Researcher: The target is a bacterial thioredoxin-dependent peroxiredoxin, with this sequence: MSRLNYGQLFPALDFPAVGGGTISLPGDLAGSYGVILIYRGSWCPYCNAQLAAFSRALDSLSELNVKVVALSVDDEDTSAALVAKRKLRFPVGHNADADKVAIATGAYVNDDPHYLQSTGFILAPDGTVCLAVYSSGAIGRLVPDDVVGFIRYLTDASGDAISNTEQPHVTRPDGRGTAEQPR

The starting minibinder has this one: QLLHFGNSPEDRRRNDRFFRAALRFIFEDFRSGDMSQKRFDHLLEETRVLLAGLGFSNVFDEELEAFLQ

This is the structural model for those sequences.
Amino acid sequence: MSRLNYGQLFPALDFPAVGGGTISLPGDLAGSYGVILIYRGSWCPYCNAQLAAFSRALDSLSELNVKVVALSVDDEDTSAALVAKRKLRFPVGHNADADKVAIATGAYVNDDPHYLQSTGFILAPDGTVCLAVYSSGAIGRLVPDDVVGFIRYLTDASGDAISNTEQPHVTRPDGRGTAEQPR
Amino acid sequence: QLLHFGNSPEDRRRNDRFFRAALRFIFEDFRSGDMSQKRFDHLLEETRVLLAGLGFSNVFDEELEAFLQ
């Protein structure tokens, strides 16, 4: 299994969505920064806390041109119950094939019961990976404040590099390209 | 890794709220009948151990005490 690194195109993956239709990644997120939240299951209280926090932050994230999707191995009814109970306001994929997702993304898998460990990605608008967070257990995951901080970091650094101001030219060494204007 | 749990006072407050939210969801689901006693006992012990290891035993103790009232 290969971990996804900065600059790699996110693999093409499709998932049935709660409420009908299909989530097609990375295409559905194109033109925006994308947050992809792979979660362990509705039974996981840490995943519940994470997803609820992202739902509460969604207006702020949208102001930064960020879209959120989440997915798990949970079946449709289980996933729909989670969406309703936690008032999730972003697309939620269900019935993900844990082994296929693990092969494509490097996400950790628990064998019995069979589920994906928490894994988070931030994608650039072109679908390339800006950040990946892999957990091998219950703790350690992407949260909304990390996304906001990271996006602002990217846009601030790109603004500095693009600006031809009277200030001394100081460029950040990480090779970041042009980002959208700060919001 | 800049996006993992930090040690600043702000990071600690953020993590405190996150863990309290997780515990409250465990208690809510158990009280509502959405979670079996066996599942509840497992999640509660797992969370106690994890929070103790991360230095958040006060969060666990306070939320459990509030639930038992």
């Amino acid at each position: 299994m290969s971990r996804l690194n900065y600059g790699q195109l996110f693999p093409a993956l499709d998932f049935p969505a709660v409420g009908g239709g299909t989530i097609s990644l990375p295409g559905d997120l194109a033109g925006s920064y994308g947050v992809i939240l792979i979660y362990r299951g509705s039974w996981c209280p840490y995943c519940n806390a994470q997803l609820a926090a992202f739902s509460r932050a969604l207006d702020s994230l949208s102001e930064l041109n960020v879209k959120v999707v989440a997915l798990s191995v949970d079946d449709e009814d289980t996933s729909a119950a989670l969406v309703a109970k936690r008032k999730l306001r972003f697309p939620v994929g269900h019935n993900a094939d844990a082994d296929k997702v693990a092969i494509a993304t490097g996400a950790y898998v628990n064998d019995d019961p069979h589920y994906l460990q928490s894994t988070g990605f931030i994608l650039a608008p072109d679908g390339t990976v800006c950040l990946a967070v892999y957990s091998s257990g219950a703790i350690g995951r992407l949260v909304p404040d990390d996304v906001v901080g990271f996006i602002r970091y990217l846009t601030d650094a790109s603004g500095d590099a693009i600006s031809n101001t009277e200030q001394p030219h100081v460029t950040r060494p990480d090779g970041r390209g042009t980002a959208e204007q700060p919001r | 890794q800049l996006l993992h749990f930090g040690n600043s006072p702000e990071d600690r407050r953020r993590n405190d709220r996150f863990f309290r939210a997780a515990l409250r969801f465990i208690f809510e689901d158990f009280r509502s009948g959405d979670m079996s006693q066996k599942r509840f006992d497992h999640l509660l012990e797992e969370t106690r151990v994890l929070l103790a290891g991360l230095g958040f035993s006060n969060v666990f103790d306070e939320e459990l005490e509030a639930f038992l009232q």

How does it sit?

Modeller: Every structure and binding outcome here is computed, not measured. The binder's first helix lays F18, A22, F25 and I26 along the target helix carrying P45, Y46, N48 and A49. From its second helix, R39 touches target W43, L43 touches P45, and T47 hydrogen-bonds to Y46. Binder F5, L50 and L54 gather around target I139. Salt bridges join binder R14 to target D146, and binder E28, D29 and D34 to the target's K85 and R86 patch.

Researcher: What happens with the replacements F5L, in the opening loop, and I26F, in the first helix?

Modeller: The candidate comes out level with the start in the prediction. The smaller L5 loses target I139, while F26 rests on P45 as isoleucine does. The pose shifts, and binder F19 gains Y46 as L43 leaves P45. These exchanges may cancel. The start remains the parent sequence.

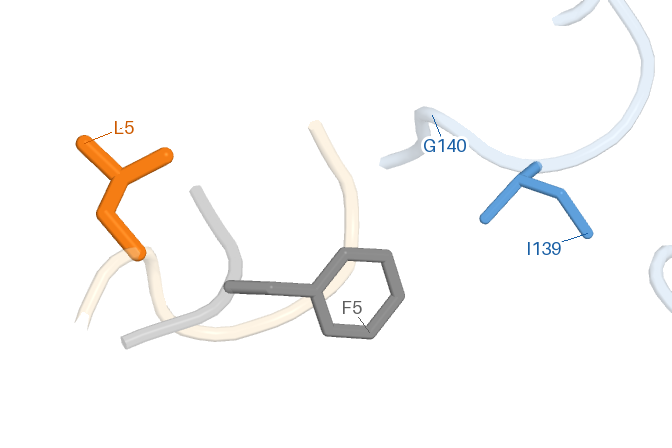
F5L near target I139 and G140, with the old side chain gray, the new one orange and target residues blue. Here and below, any dashes link polar atoms that lie close in one sampled model; the text goes by what most predictions agree on, which may be fewer bonds.

Researcher: And R14Y with F25S, both in the first helix?

Modeller: Again the prediction is about even, so neither is kept. Y14 gives up the salt bridge to target D146, and little S25 only grazes P45, where phenylalanine covers N48, A49, A52 and R86. The binder settles differently, with K38 pairing with target D112 and R39 reaching P113, which perhaps compensates.

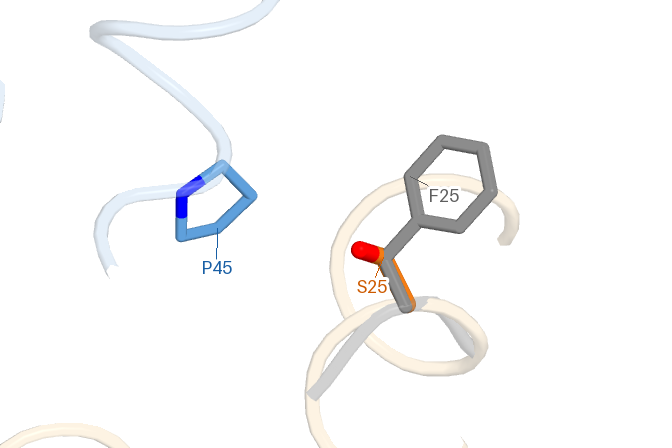
F25S near target P45, with the old binder overlaid on the new pose.

Researcher: What about F30Y in the first helix and R39M in the second?

Modeller: This pair comes out far ahead in the prediction and becomes the parent sequence. Position 30 has no steady target contact with either ring. M39 keeps target W43 and adds P113, and a flexible, uncharged side chain plausibly suits those nonpolar rings. The pose also moves, bringing binder F25 onto P45 and drawing F18 away from A49, Q50 and R141. The two replacements arrive together, so neither can take sole credit.

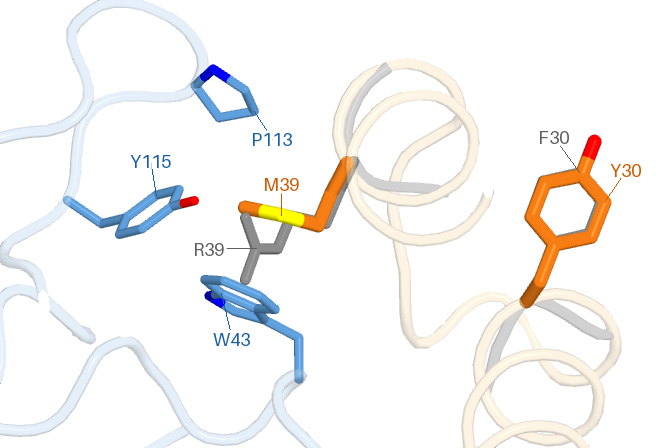
R39M and F30Y with target W43, P113 and Y115, the old binder overlaid on the new pose.

Researcher: Suppose F25P is combined with E46D, in the second helix.

Modeller: The prediction hardly changes, and the parent sequence stays. P25 loses target P45 and N48 and just brushes R86. D46 keeps the salt bridge to target R40 but loses A138. Proline usually strains a helix, though new contacts from binder F18 to A49, F19 to Y46 and H42 to W43 may offset the costs.

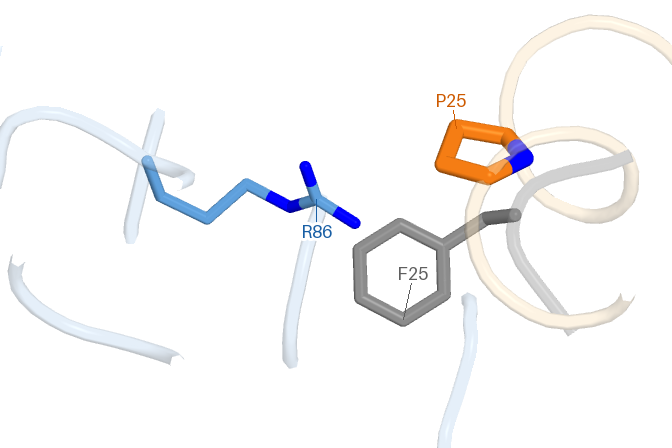
F25P near target R86, with the old binder overlaid on the new pose.

Researcher: How does E46H do alone?

Modeller: It comes out behind in the prediction and is dropped. Binder E46 pairs with target R40 and touches A138, whereas histidine hydrogen-bonds to and leans against target Y46. The pose shifts, and salt bridges form to target D145 and D146. Losing the negative charge opposite R40 is a likely cost that they fail to repay.

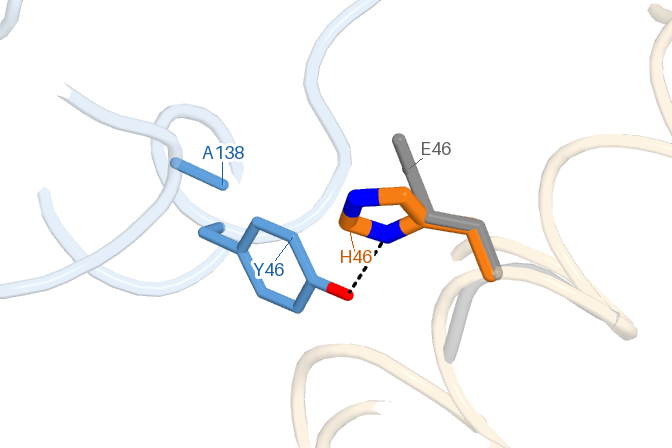
E46H with target Y46 and A138, the old binder overlaid on the new pose.

Researcher: Take L2V in the opening loop, with F18W and F25L.

Modeller: The prediction puts this candidate behind the parent sequence, which stands. Binder L2 reaches target A49, A53 and V143, but the shorter valine scarcely meets A53. W18 still lies on Y46, and L25 on P45 and N48. The lost nonpolar contact could matter, although a poorer fit of either other side chain is possible.

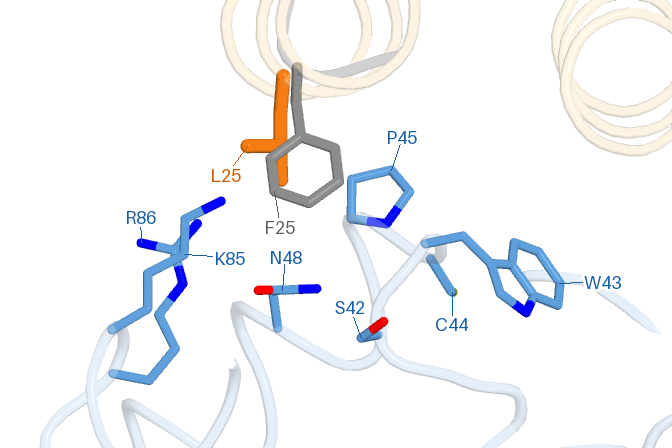
F25L beside target W43, P45 and N48.

Researcher: What does T47H do in the second helix?

Modeller: It comes out ahead in the prediction and is carried forward. Both threonine and histidine hydrogen-bond to target Y46, and the longer, ring-shaped histidine may meet the tyrosine at a better angle. Elsewhere, binder L2 loses A49, F5 loses I139 and M35 loses W43, so the contacts alone don't account for the gain.

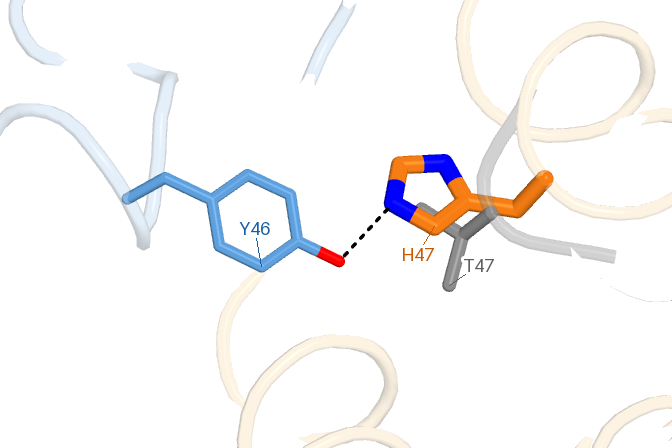
T47H beside target Y46.

Researcher: And D29E in the first helix with L43Q in the second?

Modeller: They finish level with the parent sequence in the prediction and are not kept. D29 only skims target W43, while the longer E29 forms a salt bridge with K85. Q43 stays against W43 and adds a hydrogen bond to its backbone. Polar groups must shed water to pair up, which may be why the new bonds bring no net benefit.

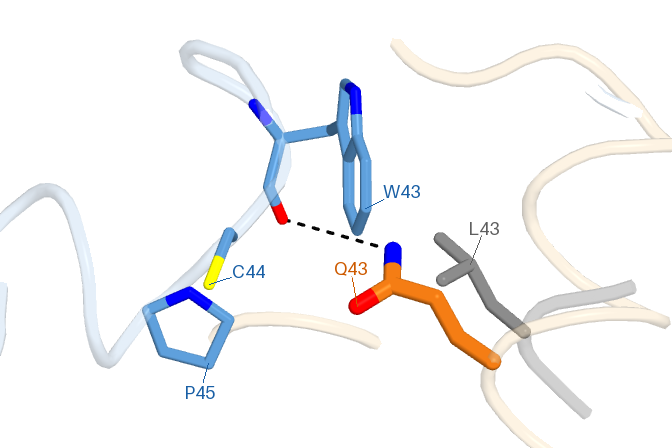
L43Q with target W43, C44 and P45.

Researcher: What of A22Y in the first helix and K38R in the second?

Modeller: That candidate falls far behind in the prediction and is discarded. Y22 touches target P45 and Y46 as alanine does, but binder F18 loses Y46, suggesting that the big ring crowds a snug spot. R38 retains the salt bridge with target D112 but lets go of P113. Either replacement could contribute, and new contacts from binder L2 don't rescue the pair.

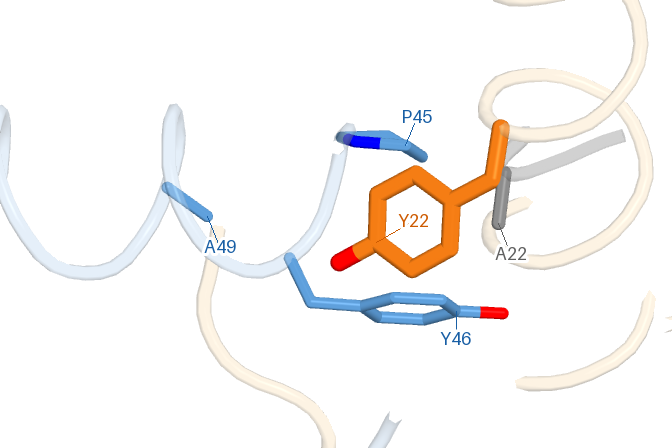
A22Y against target P45, Y46 and A49.

Researcher: What if E46D is the only replacement?

Modeller: It comes out far behind in the prediction, so glutamate stays. The salt bridge to target R40 survives, leaving no obvious explanation in the contacts. Aspartate is shorter and less comfortable in a helix, so it may hold that bridge under strain. Any such cost seems to depend on context, since E46D with F25P is level on the earlier parent sequence.

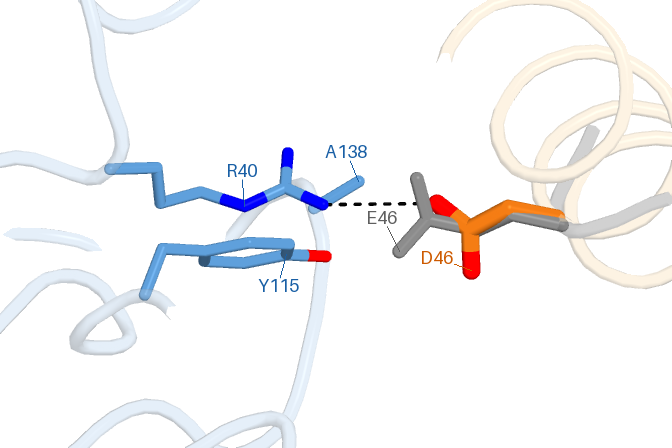
E46D with target R40, Y115 and A138.

Researcher: And E46D together with F25M?

Modeller: This too trails far behind in the prediction and is set aside. M25 keeps target P45 and N48, D46 keeps R40, and binder F19 gains Y46. Since E46D alone causes a large drop, methionine need not be at fault, but it does not repair the loss.

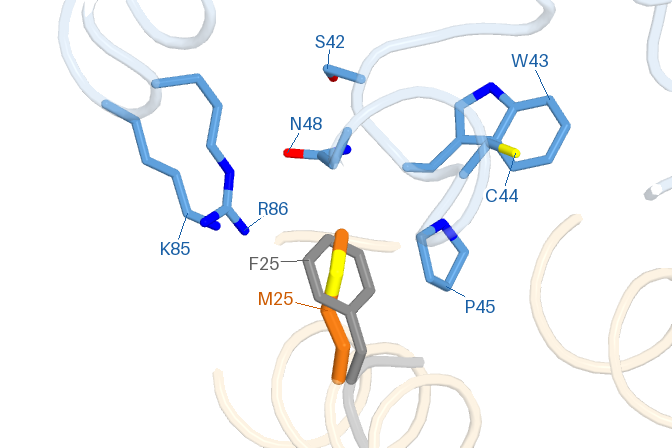
F25M beside target W43, P45 and N48.

Researcher: How about L43E, E46D and H47N, all along the second helix?

Modeller: The prediction leaves them far behind, and none is kept. E43 still touches target W43, D46 pairs with R40, and N47 hydrogen-bonds to Y46, though binder K38 packs less closely with D112. A charge against tryptophan may be unwelcome, but E46D could explain the result by itself.

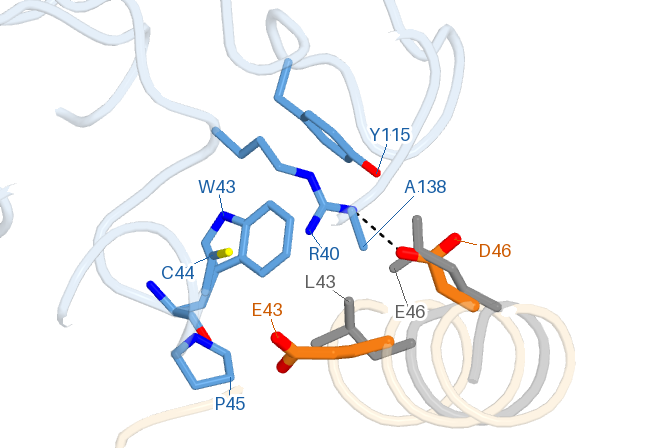
E46D and L43E with target R40, W43, P45 and Y115.

Researcher: What comes of F19M, F25H and M39V?

Modeller: Together they come out far behind in the prediction, leaving the parent sequence unchanged. Position 19 hardly reaches target Y46 either way, and H25 keeps P45 and N48 with a more polar ring. The short, branched V39 holds W43 but loses P113. That lost reach is a reasonable suspect, though untested alone, and a new salt bridge from binder D29 to target K85 doesn't make up the difference.

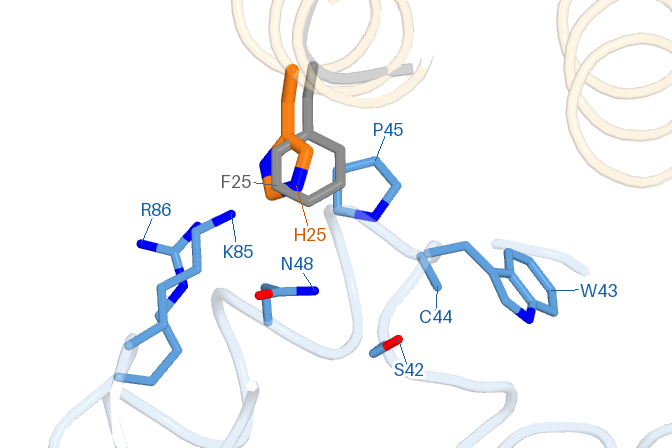
F25H beside target W43, P45 and N48.

Researcher: Consider F25Y with H42Y and L43F in the second helix.

Modeller: In the prediction this candidate lands far behind, and it is not adopted. Y25 adds packing on target W43 and hydrogen bonds to N48 and the S42 backbone. Y42 keeps histidine's contacts with P113 and Y115 and adds a hydrogen bond to N110. F43 stays on W43, while binder K38 loses packing on D112. The larger rings may crowd one another, but the richer contacts offer no clear reason for the drop.

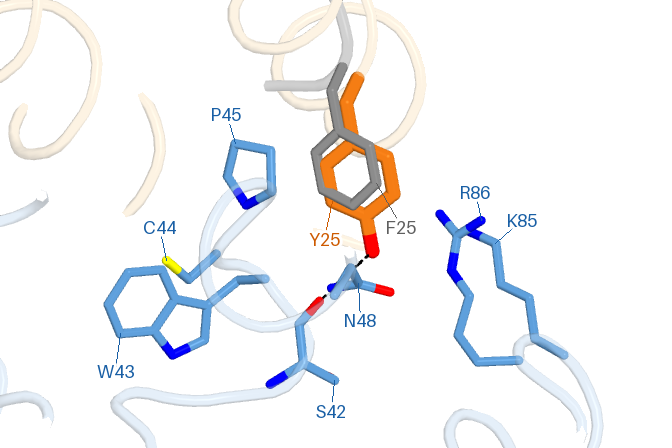
F25Y beside target S42, W43, P45 and N48.

Researcher: And H4Y in the opening loop, F18M in the first helix and E62D in the third?

Modeller: These come out ahead in the prediction, and all three enter the parent sequence. Positions 4 and 62 make no steady target contact before or after. M18 lies on target Y46 as phenylalanine does, and may mould to it more easily. With the contacts unchanged, the source of the gain remains uncertain.

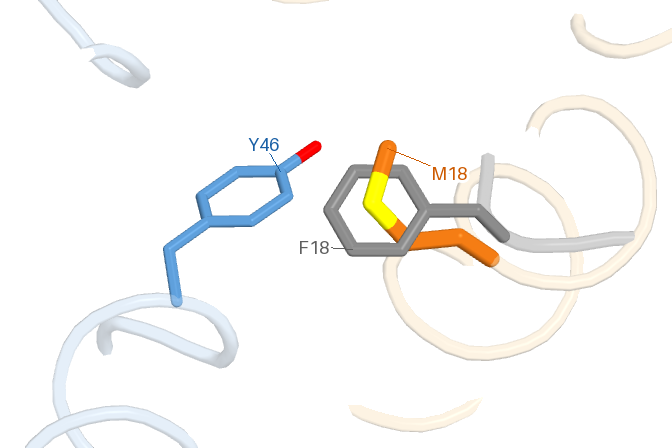
F18M against target Y46.

Researcher: What happens with M39A and E46R?

Modeller: The pair comes out far behind in the prediction and is not kept. The binder cannot be placed reliably, so its new contacts are unknown. In the parent sequence, M39 spans target W43, P113 and Y115, and E46 pairs with R40. Alanine would presumably leave a gap, and arginine would set one positive charge against another.

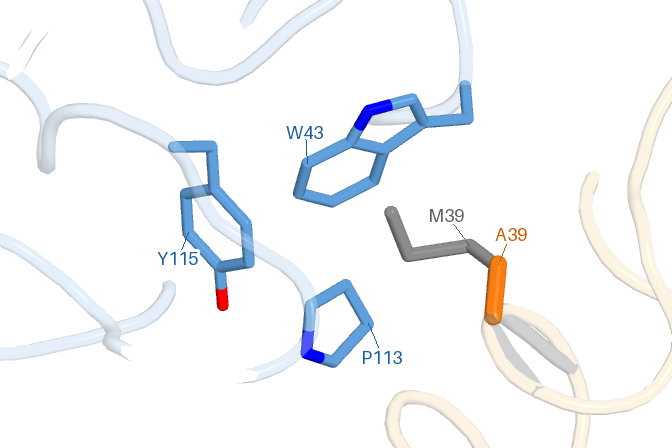
M39A near target W43, P113 and Y115, with the variant overlaid on the earlier design's pose.

Researcher: Which design is best overall?

Modeller: The one carrying H4Y, F18M, F30Y, R39M, T47H and E62D. It comes out far ahead of the start in the prediction, with a confidently modelled interface. Its sequence is: QLLYFGNSPEDRRRNDRMFRAALRFIFEDYRSGDMSQKMFDHLLEEHRVLLAGLGFSNVFDDELEAFLQ

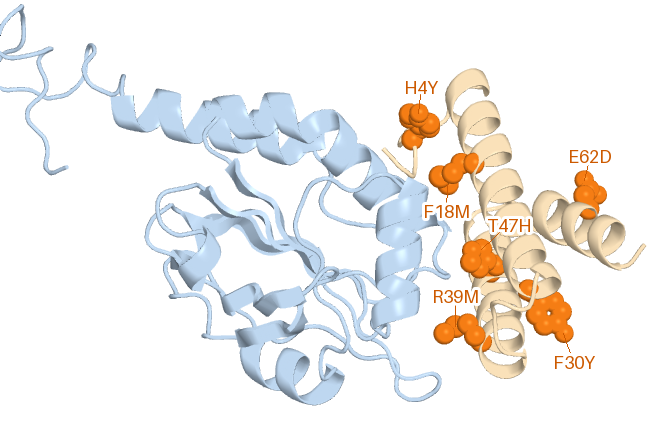
The whole final complex, target pale blue and binder pale orange, with side chains that differ from the start as orange spheres.

Researcher: So what does this target want from a binder?

Modeller: The predictions favor nonpolar cover over target W43, P45 and Y46. Binder M18, F19, A22, F25, I26 and L43 provide it, apparently best with a small residue at 22, while L50 covers target I139. Position 25 is less settled, since serine and proline both appear in level candidates.

Along the second helix, they favor a long, uncharged M39 across target W43, P113 and Y115, glutamate at 46 facing R40, and histidine at 47 hydrogen-bonding to Y46. Binder K38 pairs with target D112, and H42 hydrogen-bonds to Y115. The clearest single-replacement evidence is for E46 and H47.

They argue against shortening E46 in this design or removing its negative charge and, less firmly, against trimming M39 or adding bulk at 22, 42 and 43. Extra hydrogen bonds and salt bridges do not by themselves mean stronger predicted binding.